Client: A phenylalanine stands out on one helix of my target, a DUF7793 domain-containing protein from Actinomycetes, with a second right beside it. I want a nanobody against this protein.

The target sequence: MATADKGYRVSWDERAGVARTDWQPGAHCDLALAKAIDEEIHALGRGRVLSLVDLRDGVQIDRDAREYFIDQNPHYRAVALVADNAPARMLANFFLGLKRGENPVRMFGSEADAIAWLQAQP

The starting nanobody: QVQLVESGGGLVQAGGSLRLSCVVSGSTPDLVMVGWYRQAPGKQRELVAAIATTGFTDYVDSVKGRFTISKDNAKKTVYLQMNSLKPEDTADYFCNLVDLLNPKHQVWGQGTQVTVSS

Backbone model:
């Protein structure tokens, strides 16, 4: 399921043991894309995953896509949001304030700190 | 249509204070960042401080403890209180508004000059 031309990539980082969601600059996430990302995460076949979501390059997120991501998703054990610039941190902070699930979600300024935290989750 | 008008710049002695204002007019998106950026001659424009609709703030390290960003929703104004000013704070200061859910859509003001003398 190659999705490189859609402005995002879901992959498995074997060394870190985490699922990754990365965005190309200028990416646009509508509701259909949000659901496709969720299905790609499930298709990894790894049960509930430790997930790293890279917000550093920015992404346009439609309102219904945003609401879709905010609801608890059974595919995740923990989610780390990587945000090293003010717009990315403010977007991540907004999602953290609206989180409704029990899985841990936390923001980090570096990918290395995010991965270390994910690897420490039960 | 969003418009930003800056004011409050000027000449000040080192150690002094200035308060910049950014008046936001027009309809704004629900989730925005308003930021103050600065650009000294020959340098890249850099973020100084920013505030989101949620109230979350961010600062570049070199101004932490000296500058405070705040907002007055009734006046649709974002302020940058600049204390303990240093000559290296000399720059053109620009107000910027970013739609956080569509960040390619940004609005810039025309800028206000701050000059800090020794």
């Amino acid at each position: 399921m190659a999705t490189a031309d859609k402005g995002y990539r879901v992959s498995w980082d074997e060394r870190a043991g985490v699922a990754r969601t990365d965005w190309q600059p200028g990416a646009h996430c509508d509701l259909a894309l949000a659901k496709a990302i969720d299905e790609e995460i499930h298709a990894l076949g790894r049960g509930r995953v430790l997930s790293l979501v890279d917000l550093r390059d920015g992404v346009q997120i439609d309102r219904d896509a945003r609401e879709y991501f905010i609801d608890q998703n059974p595919h995740y054990r923990a989610v780390a949001l990587v945000a090293d610039n003010a717009p990315a941190r403010m977007l991540a902070n907004f999602f953290l304030g609206l989180k409704r699930g029990e899985n841990p979600v936390r923001m980090f300024g570096s990918e290395a700190d995010a991965i270390a935290w994910l690897q420490a989750q039960p | 249509q969003v418009q930003l008008v800056e004011s409050g710049g000027g000449l000040v002695q080192a150690g002094g204070s200035l308060r910049l204002s950014c008046v936001v007019s027009g309809s704004t998106p629900d989730l925005v960042m308003v930021g103050w950026y600065r650009q000294a001659p020959g340098k890249q424009r850099e973020l100084v401080a920013a505030i989101a609709t949620t109230g979350f703030t961010d600062y570049v390290d070199s101004v932490k403890g000296r500058f405070t960003i705040s907002k007055d929703n009734a006046k649709k104004t974002v302020y940058l209180q600049m204390n303990s000013l240093k000559p290296e704070d000399t720059a053109d200061y620009f107000c910027n508004l970013v739609d956080l859910l569509n960040p390619k859509h940004q609005v810039w003001g025309q800028g206000t000059q701050v000059t800090v003398s020794s």

Consultant: The structures and outcomes here are all model predictions, so experiments might show something different. Numbering runs sequentially along each chain, without an antibody scheme. Mutations are always in the nanobody, and each variant is compared with the incumbent, the best design so far. For now that is the starting design, which has no reliable placement on the target.

Client: What about F56Y in CDR2 with N102Q in CDR3?

Consultant: This variant underperforms in silico. It adds a hydroxyl to one side chain and lengthens another, but the binding geometry stays uncertain, so no contacts explain the result.

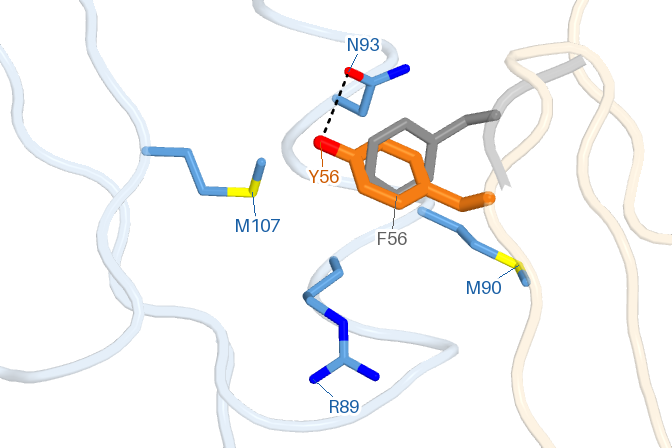
F56Y near target Arg89, Met90 and Asn93, with the old side chain gray, the new one orange and target residues blue. Here and below, any dashes link polar atoms that lie close in one sampled model; the discussion ignores those that don't recur across predictions.

Client: And F56R with D58F, both in CDR2?

Consultant: Predicted affinity decreases. The loop trades an acid for a base and shifts its aromatic ring along, still without finding a dependable position.

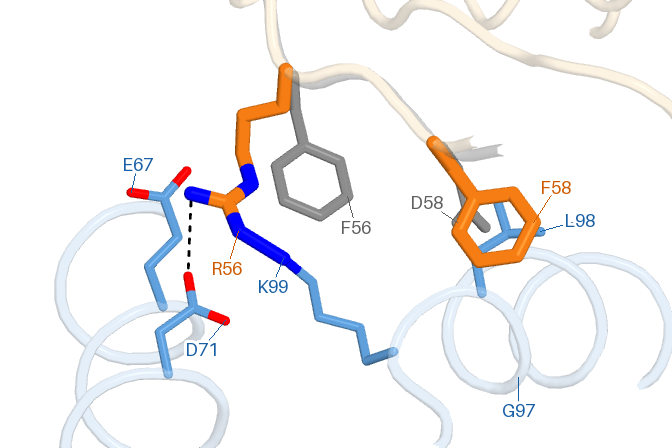
F56R and D58F near target Glu67, Asp71 and Leu98, with the old binder superposed on the new pose.

Client: How does L31K in CDR1 fare with P103D in CDR3?

Consultant: It is predicted to bind more weakly. Two nonpolar residues become charged, and with neither design convincingly docked, the cause is unclear.

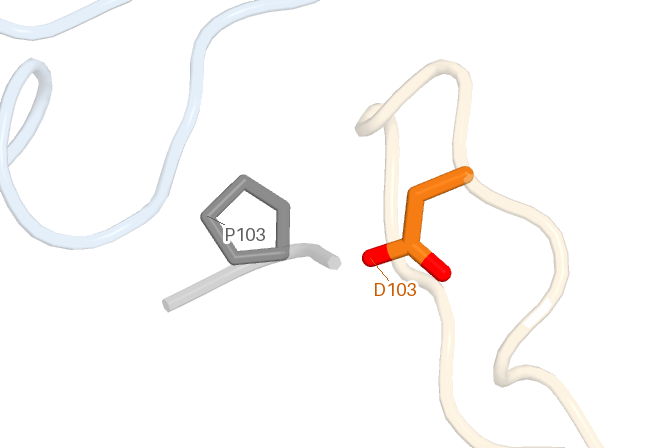
P103D, with the old binder superposed on the new pose and no target residue close enough to draw.

Client: What of L31M with F56I?

Consultant: The variant underperforms in silico. Both positions stay hydrophobic, and their new shapes leave the placement unresolved. The starting design remains the incumbent.

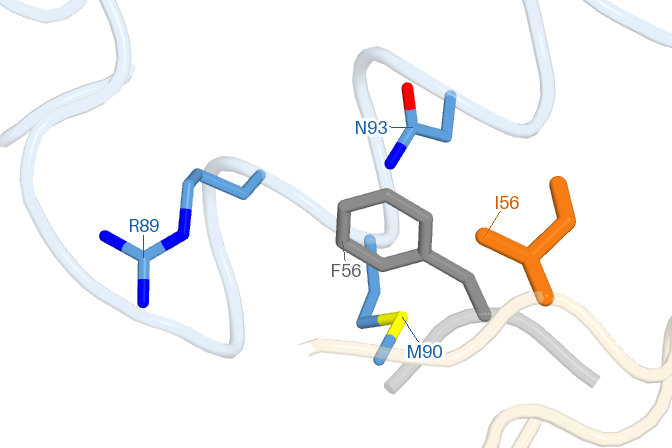
F56I near target Arg89, Met90 and Asn93.

Client: Suppose we take D58E in CDR2 and L101F in CDR3.

Consultant: Predicted affinity increases greatly, and both mutations carry forward in a new incumbent. Where there was no trustworthy arrangement, a defined interface appears. Binder Glu58 forms a salt bridge with target Arg89 and rests against Ala86 and Met90. Binder Phe101 nestles among the target's Arg66, Leu91 and paired phenylalanines, Phe94 and Phe95, while its backbone hydrogen-bonds to that of target Ile61.

Glutamate's extra methylene plausibly helps it reach the arginine, and a flat ring may fill the hydrophobic patch better than leucine. Since they arrive together, neither gets sole credit.

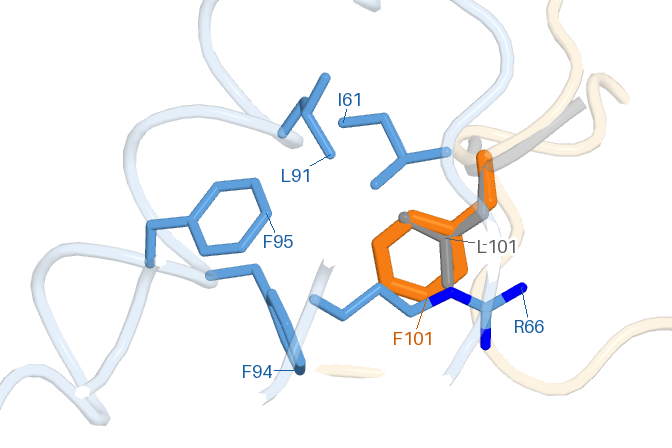
L101F among target Ile61, Arg66, Leu91, Phe94 and Phe95.

Client: From there, what do L31M and, in CDR3, L100F do?

Consultant: They are predicted to destabilize the complex severely. In the incumbent, binder Leu31 touches target Phe94, and binder Leu100 lies against target Pro87 and Met90. The variant has no credible docking. A ring may be too bulky for that spot on the helix, though the methionine could contribute.

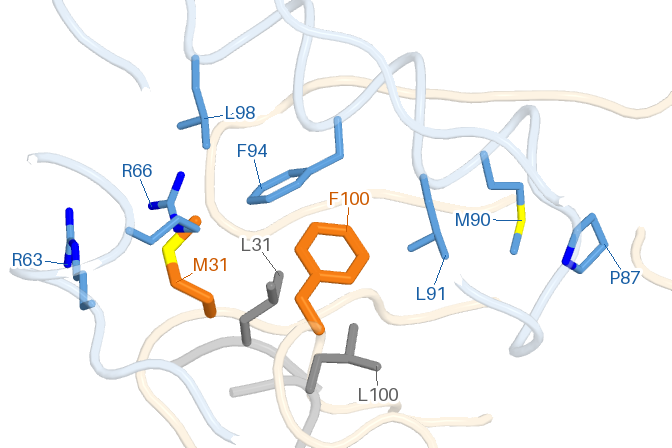
L100F and L31M near target Pro87, Met90, Leu91 and Phe94.

Client: How about F56L with L100E?

Consultant: The modelled interface deteriorates sharply and loses its definition. Binder Phe56 lies against target Asn93 in the incumbent, but I suspect the other mutation more. It would put a carboxylate against nonpolar Pro87 and Met90 of the target, where shedding water is costly.

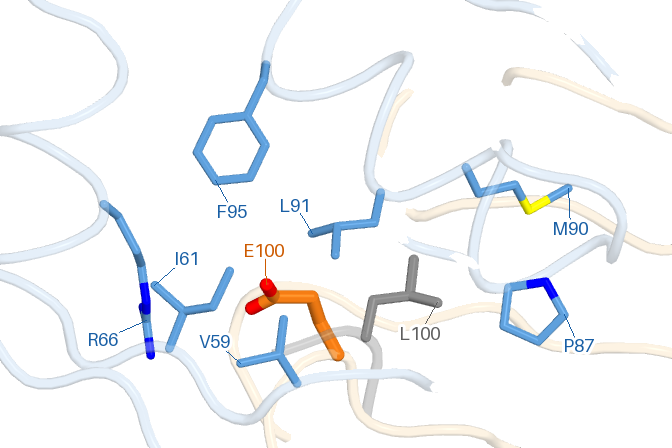
L100E, overlaid on the earlier design's pose, near target Pro87, Met90 and Leu91.

Client: And L100Y together with F101Q?

Consultant: This pair is predicted to bind far more weakly. Tyrosine brings bulk where leucine meets target Pro87 and Met90, and glutamine removes the ring beside target Phe94 and Phe95. Either could explain why the nanobody no longer settles into place.

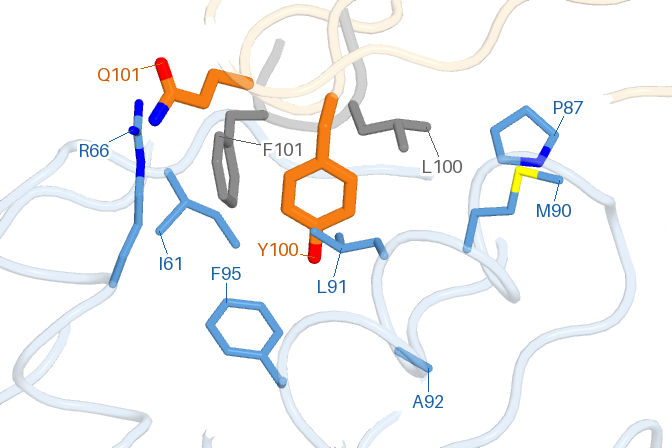
L100Y and F101Q, overlaid on the earlier design's pose, near target Pro87, Met90, Leu91 and Phe95.

Client: What happens with E58G and L100S?

Consultant: Predicted affinity decreases steeply, and the docking becomes uncertain. Glycine cannot make the salt bridge to target Arg89, and serine offers little to cover target Pro87 and Met90. Both changes probably strip support from the same helix.

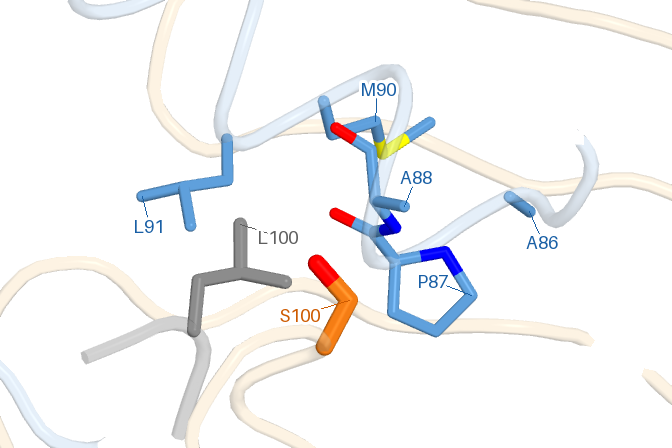
L100S, overlaid on the earlier design's pose, near target Ala86, Pro87 and Met90.

Client: What about L31F with F101V?

Consultant: It underperforms badly in silico, with no reliable placement. Valine is hydrophobic but likely too short to span the target patch from Arg66 to Phe95. A new ring at binder position 31, where leucine touches target Phe94, does not compensate.

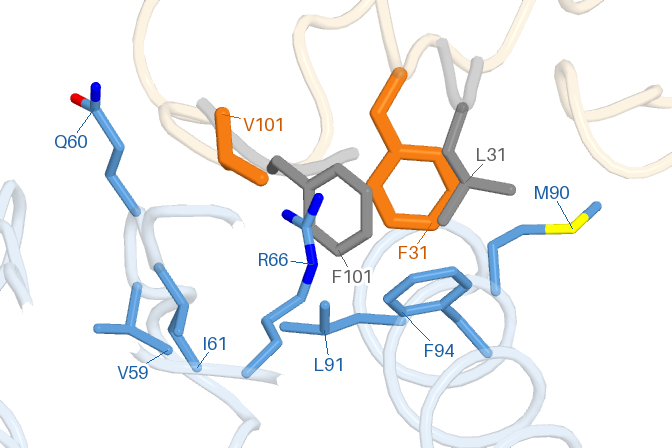
F101V and L31F near target Ile61, Arg66, Leu91 and Phe94.

Client: How do M33E in CDR1 and P103K in CDR3 compare?

Consultant: The complex is predicted to be strongly destabilized. Binder Met33 covers target Ala86, Pro87 and Met90, and binder Pro103 meets the target loop at Gly58 and Val59. The variant has no clear binding mode, perhaps because charges suit these largely nonpolar contacts poorly, or because losing proline loosens CDR3.

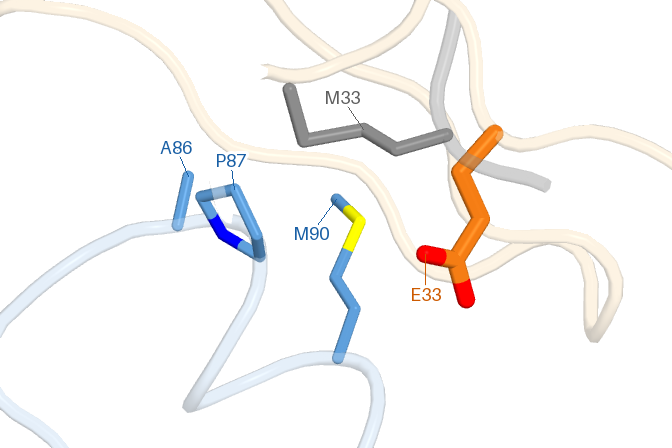
M33E, overlaid on the earlier design's pose, near target Ala86, Pro87 and Met90.

Client: And M33R with F56N?

Consultant: Predicted binding is much weaker, and the orientation is in doubt. Asparagine replaces the ring next to target Asn93, while arginine puts a charge where methionine meets target Ala86, Pro87 and Met90. With both charges faring poorly at binder position 33, I infer a preference for a nonpolar residue, though neither is tested alone.

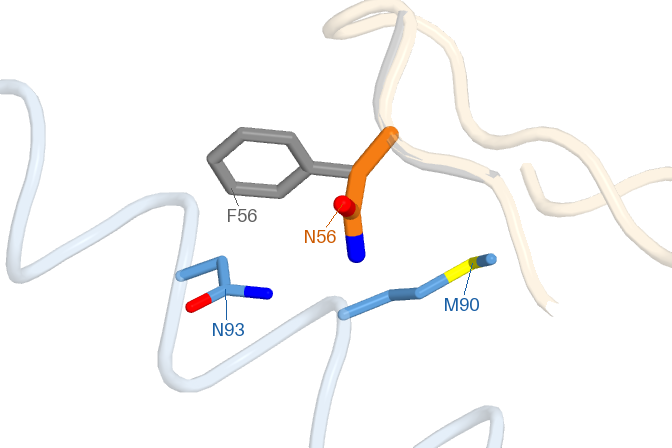
F56N, overlaid on the earlier design's pose, near target Met90 and Asn93.

Client: What do you make of L31Q with F56S?

Consultant: It outperforms the incumbent in silico and takes its place, so both mutations stay. Binder Gln31 leans on target Phe94 as leucine did. Binder Ser56 only grazes target Met90 and Asn93, whereas phenylalanine sat against Asn93. Elsewhere, binder Phe101 now also presses against target Ile61.

Removing bulk at the edge may let the central ring settle better, but the contacts don't reveal which mutation is responsible. The ring at binder position 56 does appear dispensable.

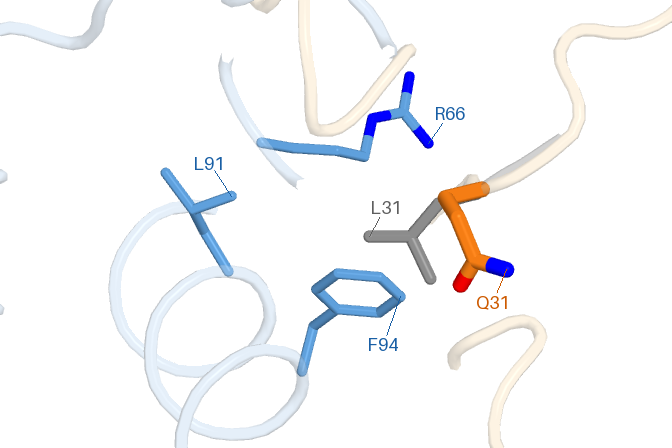
L31Q beside target Arg66, Leu91 and Phe94.

Client: On that design, what about F101Q with K104T in CDR3?

Consultant: The modelled interface deteriorates drastically, leaving no dependable arrangement. Binder Lys104 touches target Gly26 in the incumbent, whereas Phe101 engages target Ile61, Arg66, Leu91, Phe94 and Phe95. Glutamine could in principle keep the backbone hydrogen bond, so the lost ring is my main suspect.

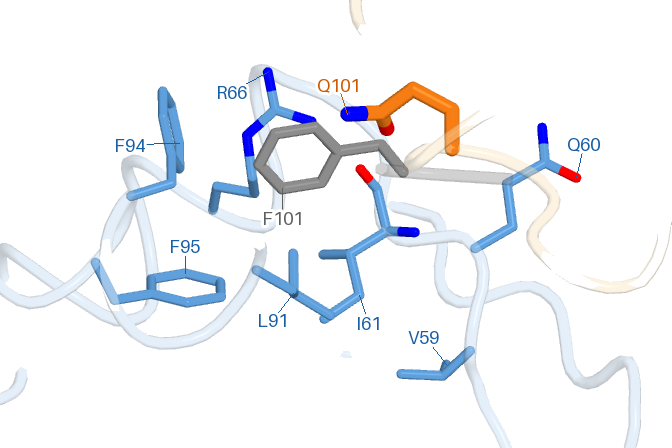
F101Q near target Ile61, Arg66, Leu91, Phe94 and Phe95.

Client: How about D30G in CDR1 with F101W?

Consultant: Predicted affinity decreases by a wide margin, and the placement turns unreliable. Binder Asp30 makes salt bridges with target Arg63 and Arg66, which glycine cannot. Tryptophan stays aromatic but may be too large for phenylalanine's niche. The two effects can't be separated.

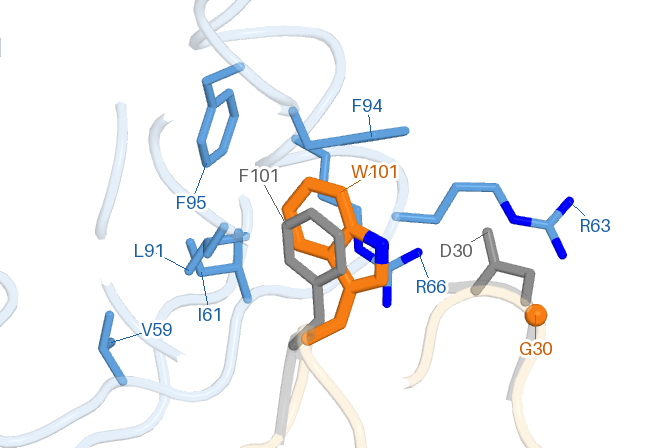
F101W and D30G near target Arg63, Arg66, Phe94 and Phe95.

Client: And Q31E with N102E?

Consultant: That variant is predicted to bind far more weakly, with no convincing fit. Binder Gln31 contacts target Phe94, and binder Asn102 contacts target Gln60. Glutamate is close to glutamine in shape, which points to charge as the trouble, since neither of those target partners can neutralize it.

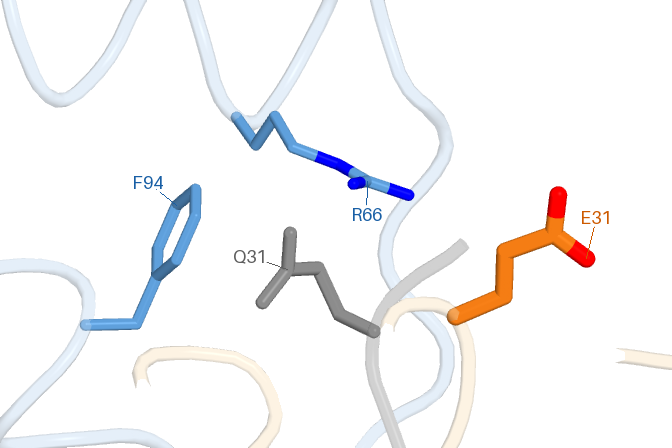
Q31E, overlaid on the earlier design's pose, near target Arg66 and Phe94.

Client: What about D30Q with F101D?

Consultant: It underperforms heavily in silico, and the docking is again unresolved. Neutral glutamine gives up the salt bridges to target Arg63 and Arg66. Aspartate at binder position 101 might approach Arg66, but would sit among the target's hydrophobic Leu91, Phe94 and Phe95, a likely mismatch.

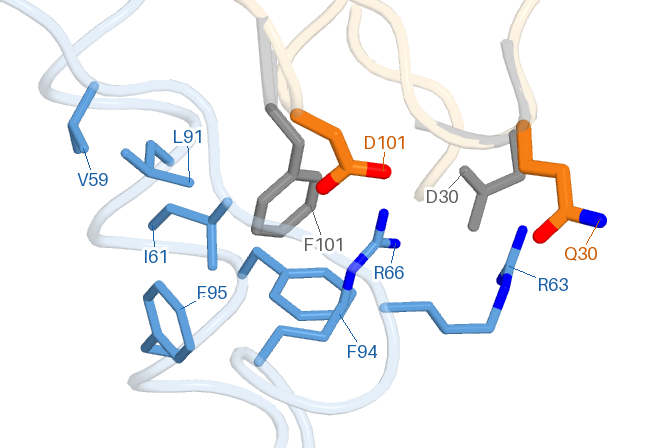
F101D and D30Q near target Arg63, Arg66, Leu91, Phe94 and Phe95.

Client: Which design comes out on top?

Consultant: The one carrying L31Q, F56S, D58E and L101F. It far outperforms the start in silico, and its interface is predicted with confidence.

Its sequence: QVQLVESGGGLVQAGGSLRLSCVVSGSTPDQVMVGWYRQAPGKQRELVAAIATTGSTEYVDSVKGRFTISKDNAKKTVYLQMNSLKPEDTADYFCNLVDLFNPKHQVWGQGTQVTVSS

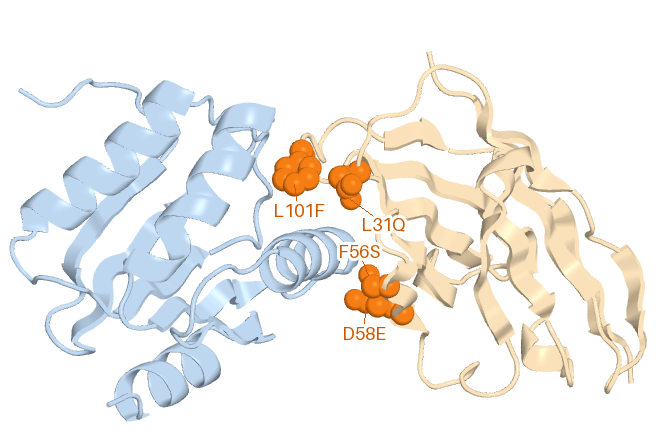
The whole final complex, with the target pale blue, the binder pale orange and side chains that differ from the start as orange spheres.

Client: So what does this target want from a binder?

Consultant: The predictions favor a hydrophobic core flanked by acids that pair with arginines. At the center, binder Phe101 fits against target Ile61, Arg66, Leu91, Phe94 and Phe95, with a backbone hydrogen bond to Ile61. Binder Met33 and Leu100 supply medium-sized nonpolar side chains over target Pro87 and Met90, helped by binder Ala52 and Val98. On the flanks, binder Asp30 pairs with target Arg63 and Arg66, and binder Glu58 with target Arg89.

At the rim, the favored design has neutral glutamine at binder position 31 and a small serine at 56, while binder Asn102, Pro103 and Lys104 meet the target's loops.

Because mutations come in pairs, the cautions for single positions are inferences. The predictions argue against charge at binder positions 33, 100 and 101, an aromatic ring or serine at 100, replacing Phe101, removing either flanking acid, and adding acids at 31 and 102.